Computational notebook: nanobody variants against a CopG family transcriptional regulator

The target was a CopG family transcriptional regulator from Bacillales, possibly one domain of the full protein.

Target sequence: MKRITFATPEELIQHCQSEEVSLVVEYRDEVNKQRQVILTGEQLEEAQSYLNFSKSEAYYRKDGLFYEVIAGWK

Starting nanobody binder, numbered sequentially along the chain: QVQLVESGGGLVQAGGSLRLSCAASGITISDSIMAWYRQDPGKQRALVARIFGPDDTNYDDSVKGRFTISRDNAKNTVHLQMNSLKPEDTAVYYCNAIDFERQEGYWGQGTQVTVSS

Predicted complex (target, then binder):
Amino acid sequence: MKRITFATPEELIQHCQSEEVSLVVEYRDEVNKQRQVILTGEQLEEAQSYLNFSKSEAYYRKDGLFYEVIAGWK
Amino acid sequence: QVQLVESGGGLVQAGGSLRLSCAASGITISDSIMAWYRQDPGKQRALVARIFGPDDTNYDDSVKGRFTISRDNAKNTVHLQMNSLKPEDTAVYYCNAIDFERQEGYWGQGTQVTVSS
């Protein structure tokens, strides 16, 4: 799995929109339950809210490869 | 036409085991995030286990060491081996797939797991 780091939420959103990929975010909610969301198109504008949860991880797939997203603003 | 069909649920005594299966068609499970969720009455579905990539797995803390997610890429099928079952594991279990190419998530119909004391 490859890693890609974004310095700001805006860079992450713009990257995913320009690449036409969905972002999958895994996170632990406020009651410590594991959750998963898929963000596509305009929904990508919500990515920061999900990535601000604890133990969050995010992924996308492009050209047969999986990428782990590193939120550099955290 | 993506279809996910769960099987293997049922009634079992505490301490027992069940093996859930999810047969997928219309997607390739090795290219997807495959997951099992559970739903209790009146609550949101909660992630139990997921698998993707080469064999990247993750589990809710309540099932670690007792449940194992696996897949058979040749049969396009995902499994959940549920061991050391407890009454609190009683729920409807759903298969879920995230298809990155279609940019959509899919759900099965659910299978009931009931664990008696």

All structures and binding outcomes here were computed from models, and none has been tested at the bench.

F100I in the binder: predicted to be a poorer binder than the current lead, which was still the starting design. F100 sits in CDR3, the third variable loop, and its ring lay against the target's V24, Y60, R61 and F66. With I100 the model gave no dependable placement, so no new contacts could be read. A likely reason is that isoleucine lacks the flat aromatic surface that suited this largely hydrophobic patch. The lead was unchanged.

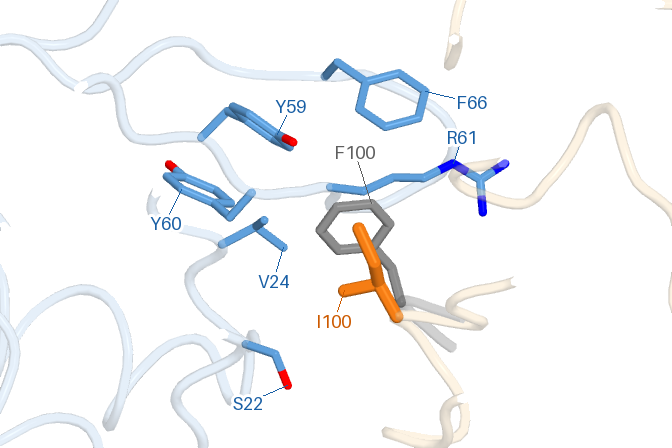
Close-up of F100I in the binder, old side chain gray and new one orange, with target residues S22, V24, Y59, Y60, R61 and F66 in blue. Throughout, dashed lines are the polar contacts of just the one model drawn; a bond that most other predictions lack is treated as absent in the text.

Entry — F52V, binder against the target: no predicted change from the current lead. F52, in CDR2, rested on the target's M1, Y59 and F66. The smaller V52 still touched M1 and F66 but let go of Y59, while the binder's R50 gained a hydrogen bond to that same tyrosine. The new bond may have offset the lost hydrophobic contact. With no gain predicted, F52 stayed.

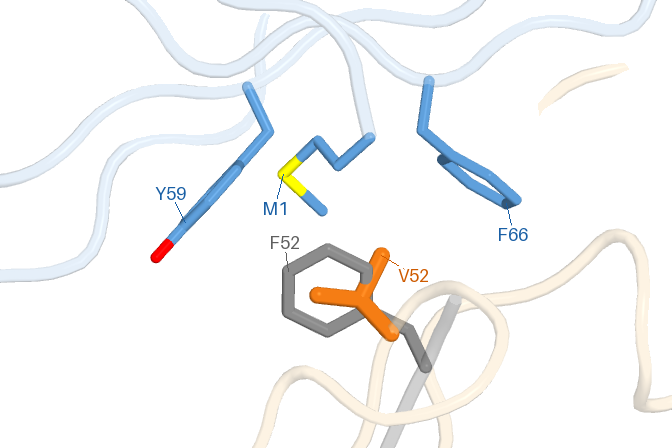
Close-up of F52V in the binder, with target residues M1, Y59 and F66.

The D56L variant was predicted to bind the target worse. D56 is a CDR2 residue that made only marginal contact with the target's M1. Leucine might have been expected to suit a methionine neighbor, since both are hydrophobic, yet the model could not place the variant reliably. The contacts do not explain the loss. D56 was kept in the lead.

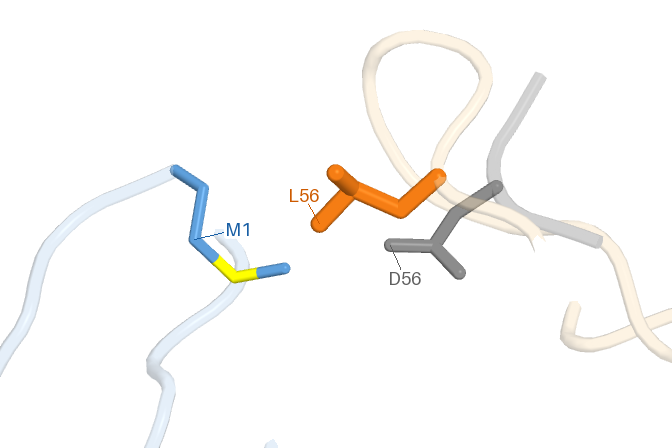
Close-up of D56L in the binder, with target residue M1.

Under N58F, the predicted affinity of the binder did not move. N58, also in CDR2, skimmed the target's E26 and Q34 without a firm hold on either. F58 settled against Q34, and R50 picked up a hydrogen bond to the target's Y59. On paper that is more contact, but it brought no predicted benefit; perhaps a rigid ring gains little from a polar glutamine. The lead kept N58.

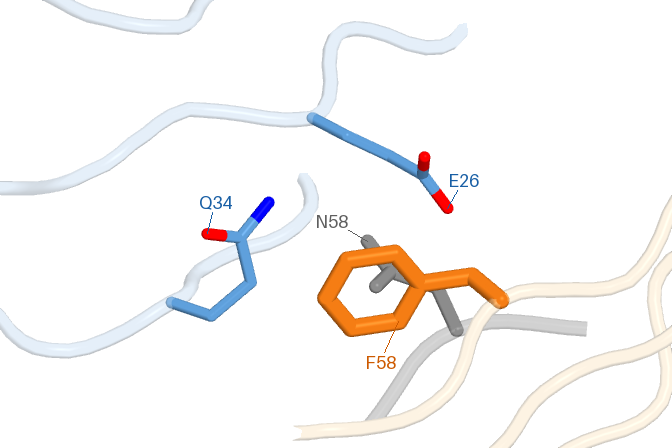
Close-up of N58F in the binder, with target residues E26 and Q34.

For binding to the target, D31N together with F52W was predicted to be harmful. D31, in CDR1, formed a salt bridge with the target's R61, and F52 covered M1, Y59 and F66. Neither new side chain could be placed with confidence. Asparagine has no charge to pair with R61, which probably contributed, but the pair was tried together and the share of each substitution is unknown. The lead stood.

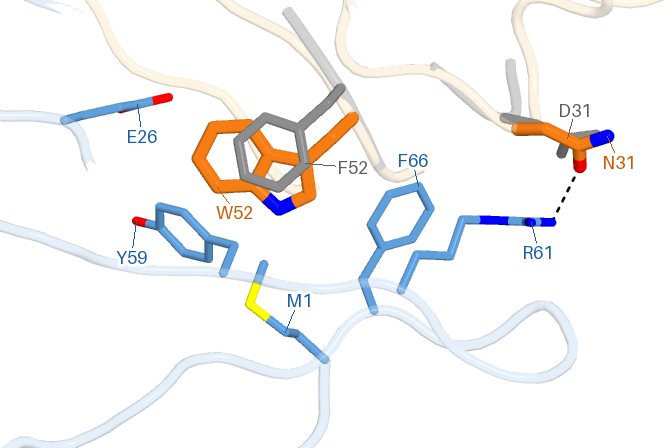
Close-up of D31N and F52W in the binder, with target residues M1, E26, Y59, R61 and F66.

D31T with R50S in the binder: predicted to be a poorer binder than the current lead. D31 paired with the target's R61, while R50, in CDR2, formed salt bridges with E26 and E57. Threonine and serine are both uncharged, so neither could restore these pairings, and the model found no trustworthy arrangement. Loss of charge on both sides of the interface is the likely cause, though the two sites cannot be separated. Both original residues were retained.

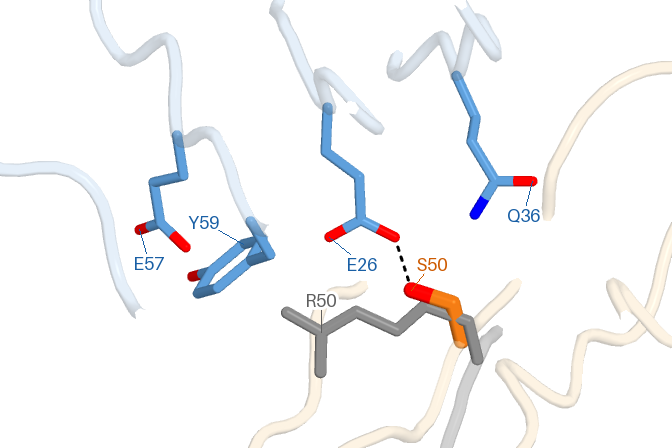
Close-up of R50S in the binder, with target residues E26, Q36, E57 and Y59.

Entry — D31N with R50L, binder against the target: a large predicted regression from the current lead. The same two charged positions were involved, D31 facing R61 and R50 facing E26 and E57. Again no reliable pose emerged. Leucine is hydrophobic as well as uncharged, and so is probably a poor neighbor for two acidic target residues. How much of the drop belongs to N31 remains open. The lead was not altered.

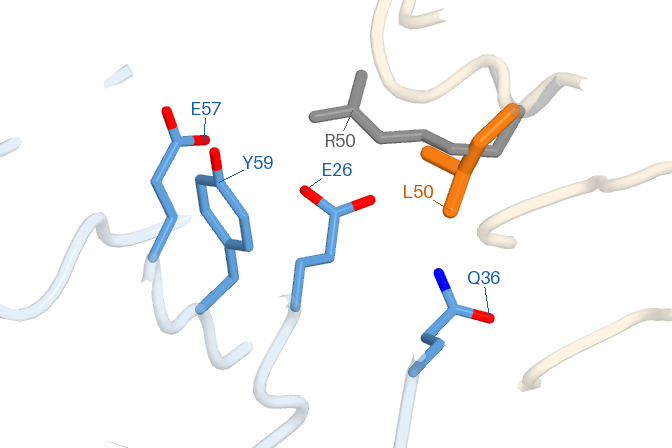
Close-up of R50L in the binder, the variant laid onto the earlier design's pose, with target residues E26, Q36, E57 and Y59.

The N58M variant was predicted to bind the target better. N58 had only grazed the target's E26 and Q34; M58 lay firmly against Q34. F58 had reached the same glutamine without a predicted gain, so the contact alone cannot be the whole story. One possible reason is that methionine's slim, flexible chain adapts to this surface more easily than a stiff ring. The N58M design became the current lead, and later substitutions were built on it.

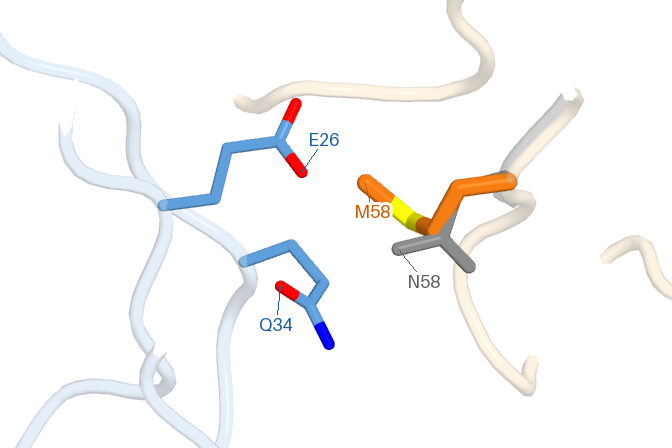
Close-up of N58M in the binder, with target residues E26 and Q34.

Under F100I, now tried on the lead carrying M58, the predicted affinity moved sharply downward. F100 still covered the target's V24, Y60, R61 and F66 in this lead, and once more I100 had no dependable placement. The result agrees with the first test of this substitution, and the same inference fits: an aliphatic side chain does not replace the aromatic ring here. F100 remained.

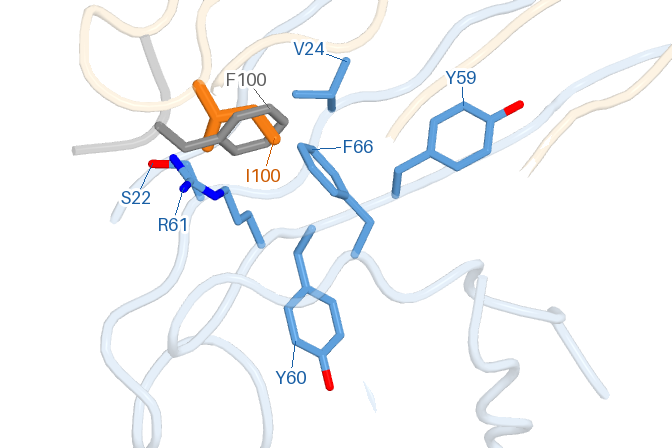
Close-up of F100I in the binder, with target residues S22, V24, Y59, Y60, R61 and F66.

For binding to the target, F52W together with Q103H was predicted to be harmful. W52 kept M1 and F66 but lost Y59. In CDR3, the side chain of Q103 had hydrogen-bonded to the backbone of the target's E20; H103 bonded to S22 instead, still touching S22 and T40. The whole binder shifted, and Y37's hydrogen bond to Q36 and R50's contact with E26 disappeared. Those losses may outweigh the new contacts I33 made with Y59 and F66. The lead held, with blame unassigned between the two substitutions.

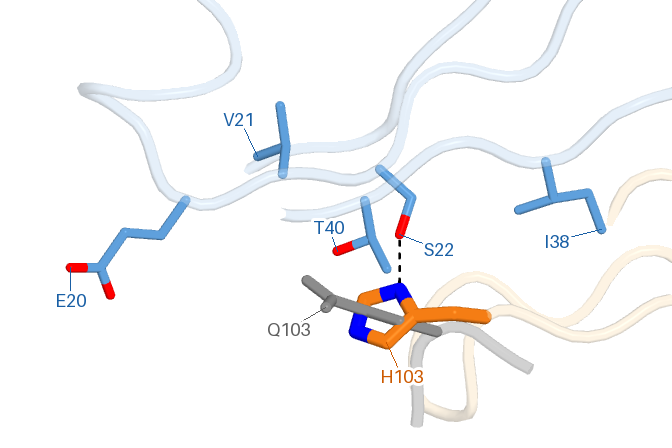
Close-up of Q103H in the binder, with target residues E20, V21, S22, I38 and T40.

R50L with G53W in the binder: predicted to be a much poorer binder than the current lead. In this lead R50 bridged the target's E26, and G53, nearby in CDR2, came only marginally close to F66. No credible pose was found for the variant. Leucine cannot pair with an acid, which is a probable part of the loss; whether the bulky tryptophan added to it cannot be told from this pair. R50 and G53 were kept.

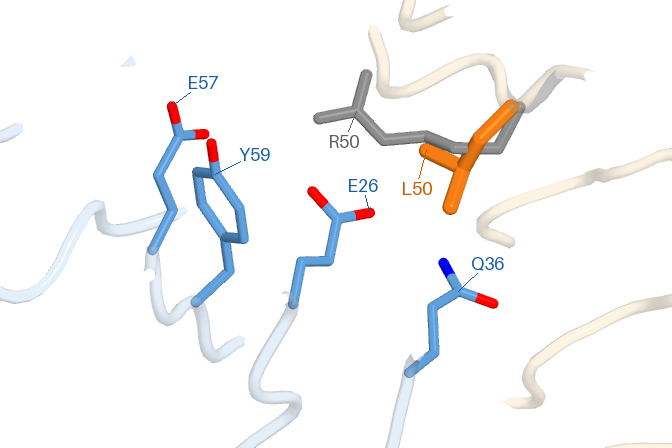
Close-up of R50L in the binder, the variant laid onto the earlier design's pose, with target residues E26, Q36, E57 and Y59.

Entry — D55G with M58I, binder against the target: a predicted regression from the current lead. D55, in CDR2, had no steady contact with the target, and neither did G55. M58 had lain on Q34, whereas I58 turned up against M1 in a shifted pose. R45 gained a backbone hydrogen bond to the target's R28, and I33 and P54 reached F66, but Y37 lost Q36 and R50 lost E26. The lost polar contacts may have cost more than the new ones returned. M58 stayed in the lead.

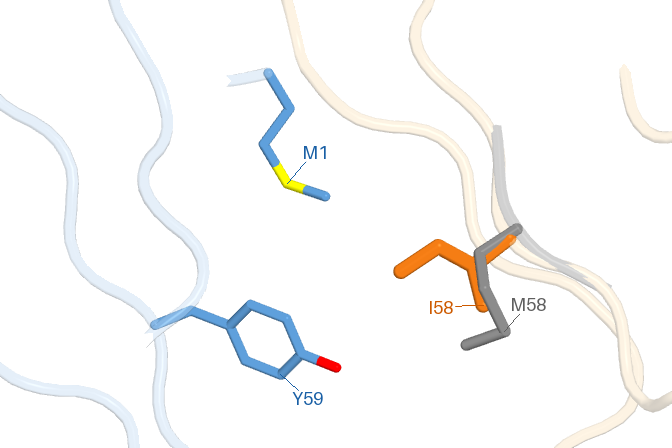
Close-up of M58I in the binder, the old binder laid onto the new pose, with target residues M1 and Y59.

The F100I and G105S variant was predicted to bind the target worse. I100 kept V24 but gave up Y60, R61 and F66. S105, in a CDR3 position that had made no steady contact, formed a hydrogen bond to Q36. The binder shifted, with Y37 bonding to E26 rather than Q36 and R50 no longer against E26. The smaller hydrophobic footprint of I100 is a plausible cause, though the pair leaves serine's effect unclear. The lead was unchanged.

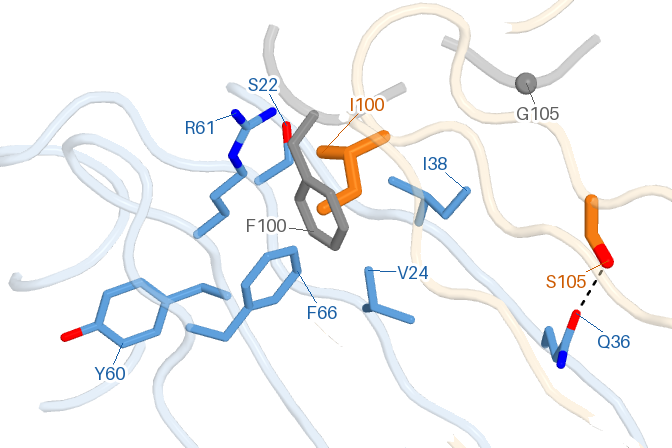
Close-up of F100I and G105S in the binder, with target residues S22, V24, Q36, I38, Y60, R61 and F66.

Under G53I with M58I, the predicted affinity moved strongly downward. G53 came only marginally near the target's F66, and M58 rested on Q34. Neither isoleucine could be placed with confidence. Glycine has no side chain, so a branched one at position 53 may simply have lacked room, but M58I changed at the same time and could share the cost. Both residues of the lead were retained.

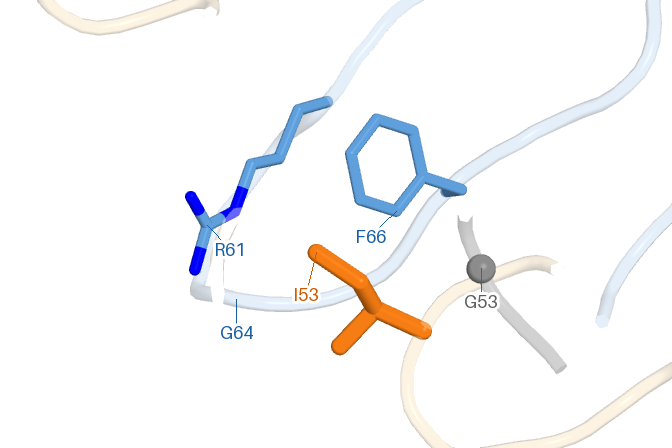
Close-up of G53I in the binder, with target residues R61, G64 and F66.

For binding to the target, F100Y together with G105Y was predicted to be very harmful. Tyrosine keeps the aromatic ring of F100, which had covered V24, Y60, R61 and F66, but adds a polar hydroxyl. G105 had no steady contact before the change. No reliable pose was found. The added hydroxyl may sit badly in a mostly hydrophobic patch, or the large new side chain at 105 may be responsible; the pair does not say which. The lead stood.

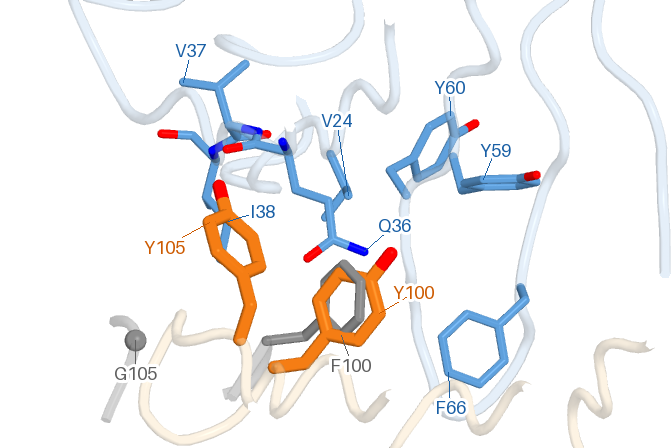
Close-up of F100Y and G105Y in the binder, with target residues V24, Q36, V37, I38, Y59, Y60 and F66.

D56N with N96Y in the binder: predicted to be a far better binder than the current lead. N56 stayed at the edge of M1, just as D56 had. Y96, at the start of CDR3, made marginal contact with Q36 and I38, where N96 had grazed only Q36. R50 regained a salt bridge with E57, which may account for part of the gain. These modest changes do not fully explain its size, and the two substitutions were not separated. This design became the current lead.

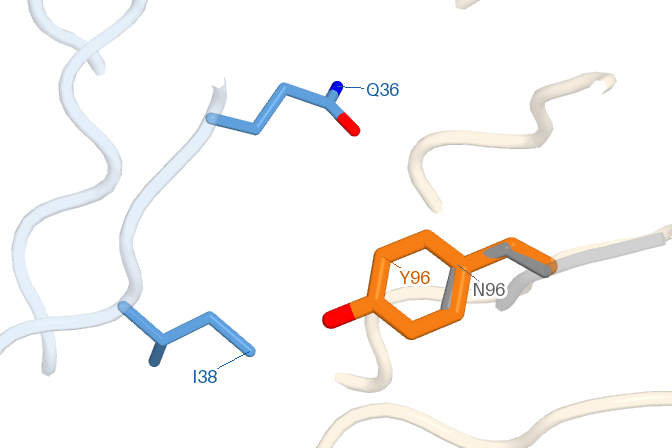
Close-up of N96Y in the binder, with target residues Q36 and I38.

Entry — R50D with G105P, binder against the target: a large predicted regression from the current lead. R50 bridged the target's E26 and E57, and G105 brushed I38. The model offered no dependable pose for the variant. Aspartate puts a negative charge where two acids wait, so repulsion is a likely contributor. Proline's rigidity in CDR3 could also matter, and the pair does not isolate it. The lead kept R50 and G105.

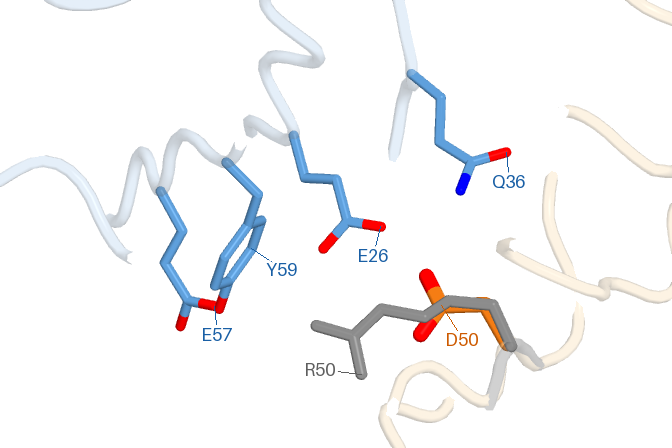
Close-up of R50D in the binder, the variant laid onto the earlier design's pose, with target residues E26, Q36, E57 and Y59.

The M58I and I98L variant was predicted to bind the target much worse. I58 still lay on Q34, and L98, in CDR3, still covered V24 and I38 as I98 had. What vanished was Y37's hydrogen bond to Q36 and L47's contact with the same glutamine. Those framework losses may be part of the answer, but they hardly account for so large a drop. M58 and I98 remained.

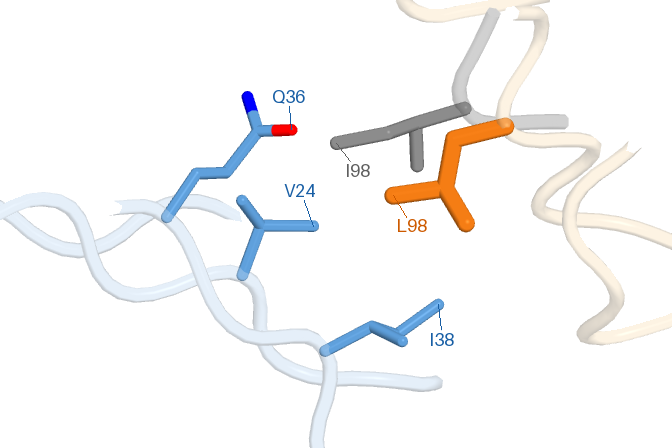
Close-up of I98L in the binder, with target residues V24, Q36 and I38.

The best design overall was therefore the lead carrying N58M, D56N and N96Y, predicted to bind far better than the starting nanobody.

Best binder sequence: QVQLVESGGGLVQAGGSLRLSCAASGITISDSIMAWYRQDPGKQRALVARIFGPDNTMYDDSVKGRFTISRDNAKNTVHLQMNSLKPEDTAVYYCYAIDFERQEGYWGQGTQVTVSS

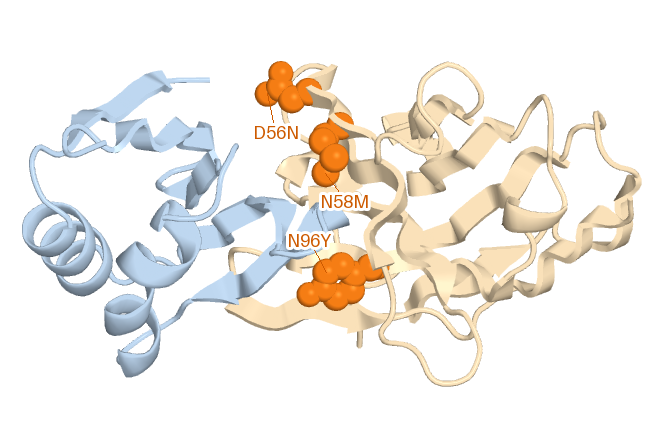
The whole final complex, target pale blue and binder pale orange, with the side chains that differ from the start as orange spheres.

Taken together, the predictions favor a binder that matches this target's charges and covers its hydrophobic patch. Position 50 should carry a positive charge to meet E26 and E57: serine, leucine and aspartate all lost, though always alongside another substitution. Position 31 should probably stay acidic to pair with R61, as asparagine and threonine appeared only in losing pairs. Position 100 wants phenylalanine over V24, Y60, R61 and F66. Isoleucine failed there twice on its own, while tyrosine remains in doubt because G105Y came with it.

Position 58 favors methionine against Q34. Phenylalanine merely matched the original asparagine, and isoleucine lost in three different pairs. Position 52 tolerated valine but not tryptophan in the pairs tried, so a moderate hydrophobic side chain seems the safer choice over M1 and F66. At 98, isoleucine covers V24 and I38, and leucine's effect is unresolved. Tyrosine at 96 with asparagine at 56 is worth keeping as a pair, whereas leucine at 56 is best avoided. Glycines 53 and 105 are better left alone until their substitutions are tested singly. Y37's hydrogen bond to Q36 also merits protection, since it was missing from several of the losing models.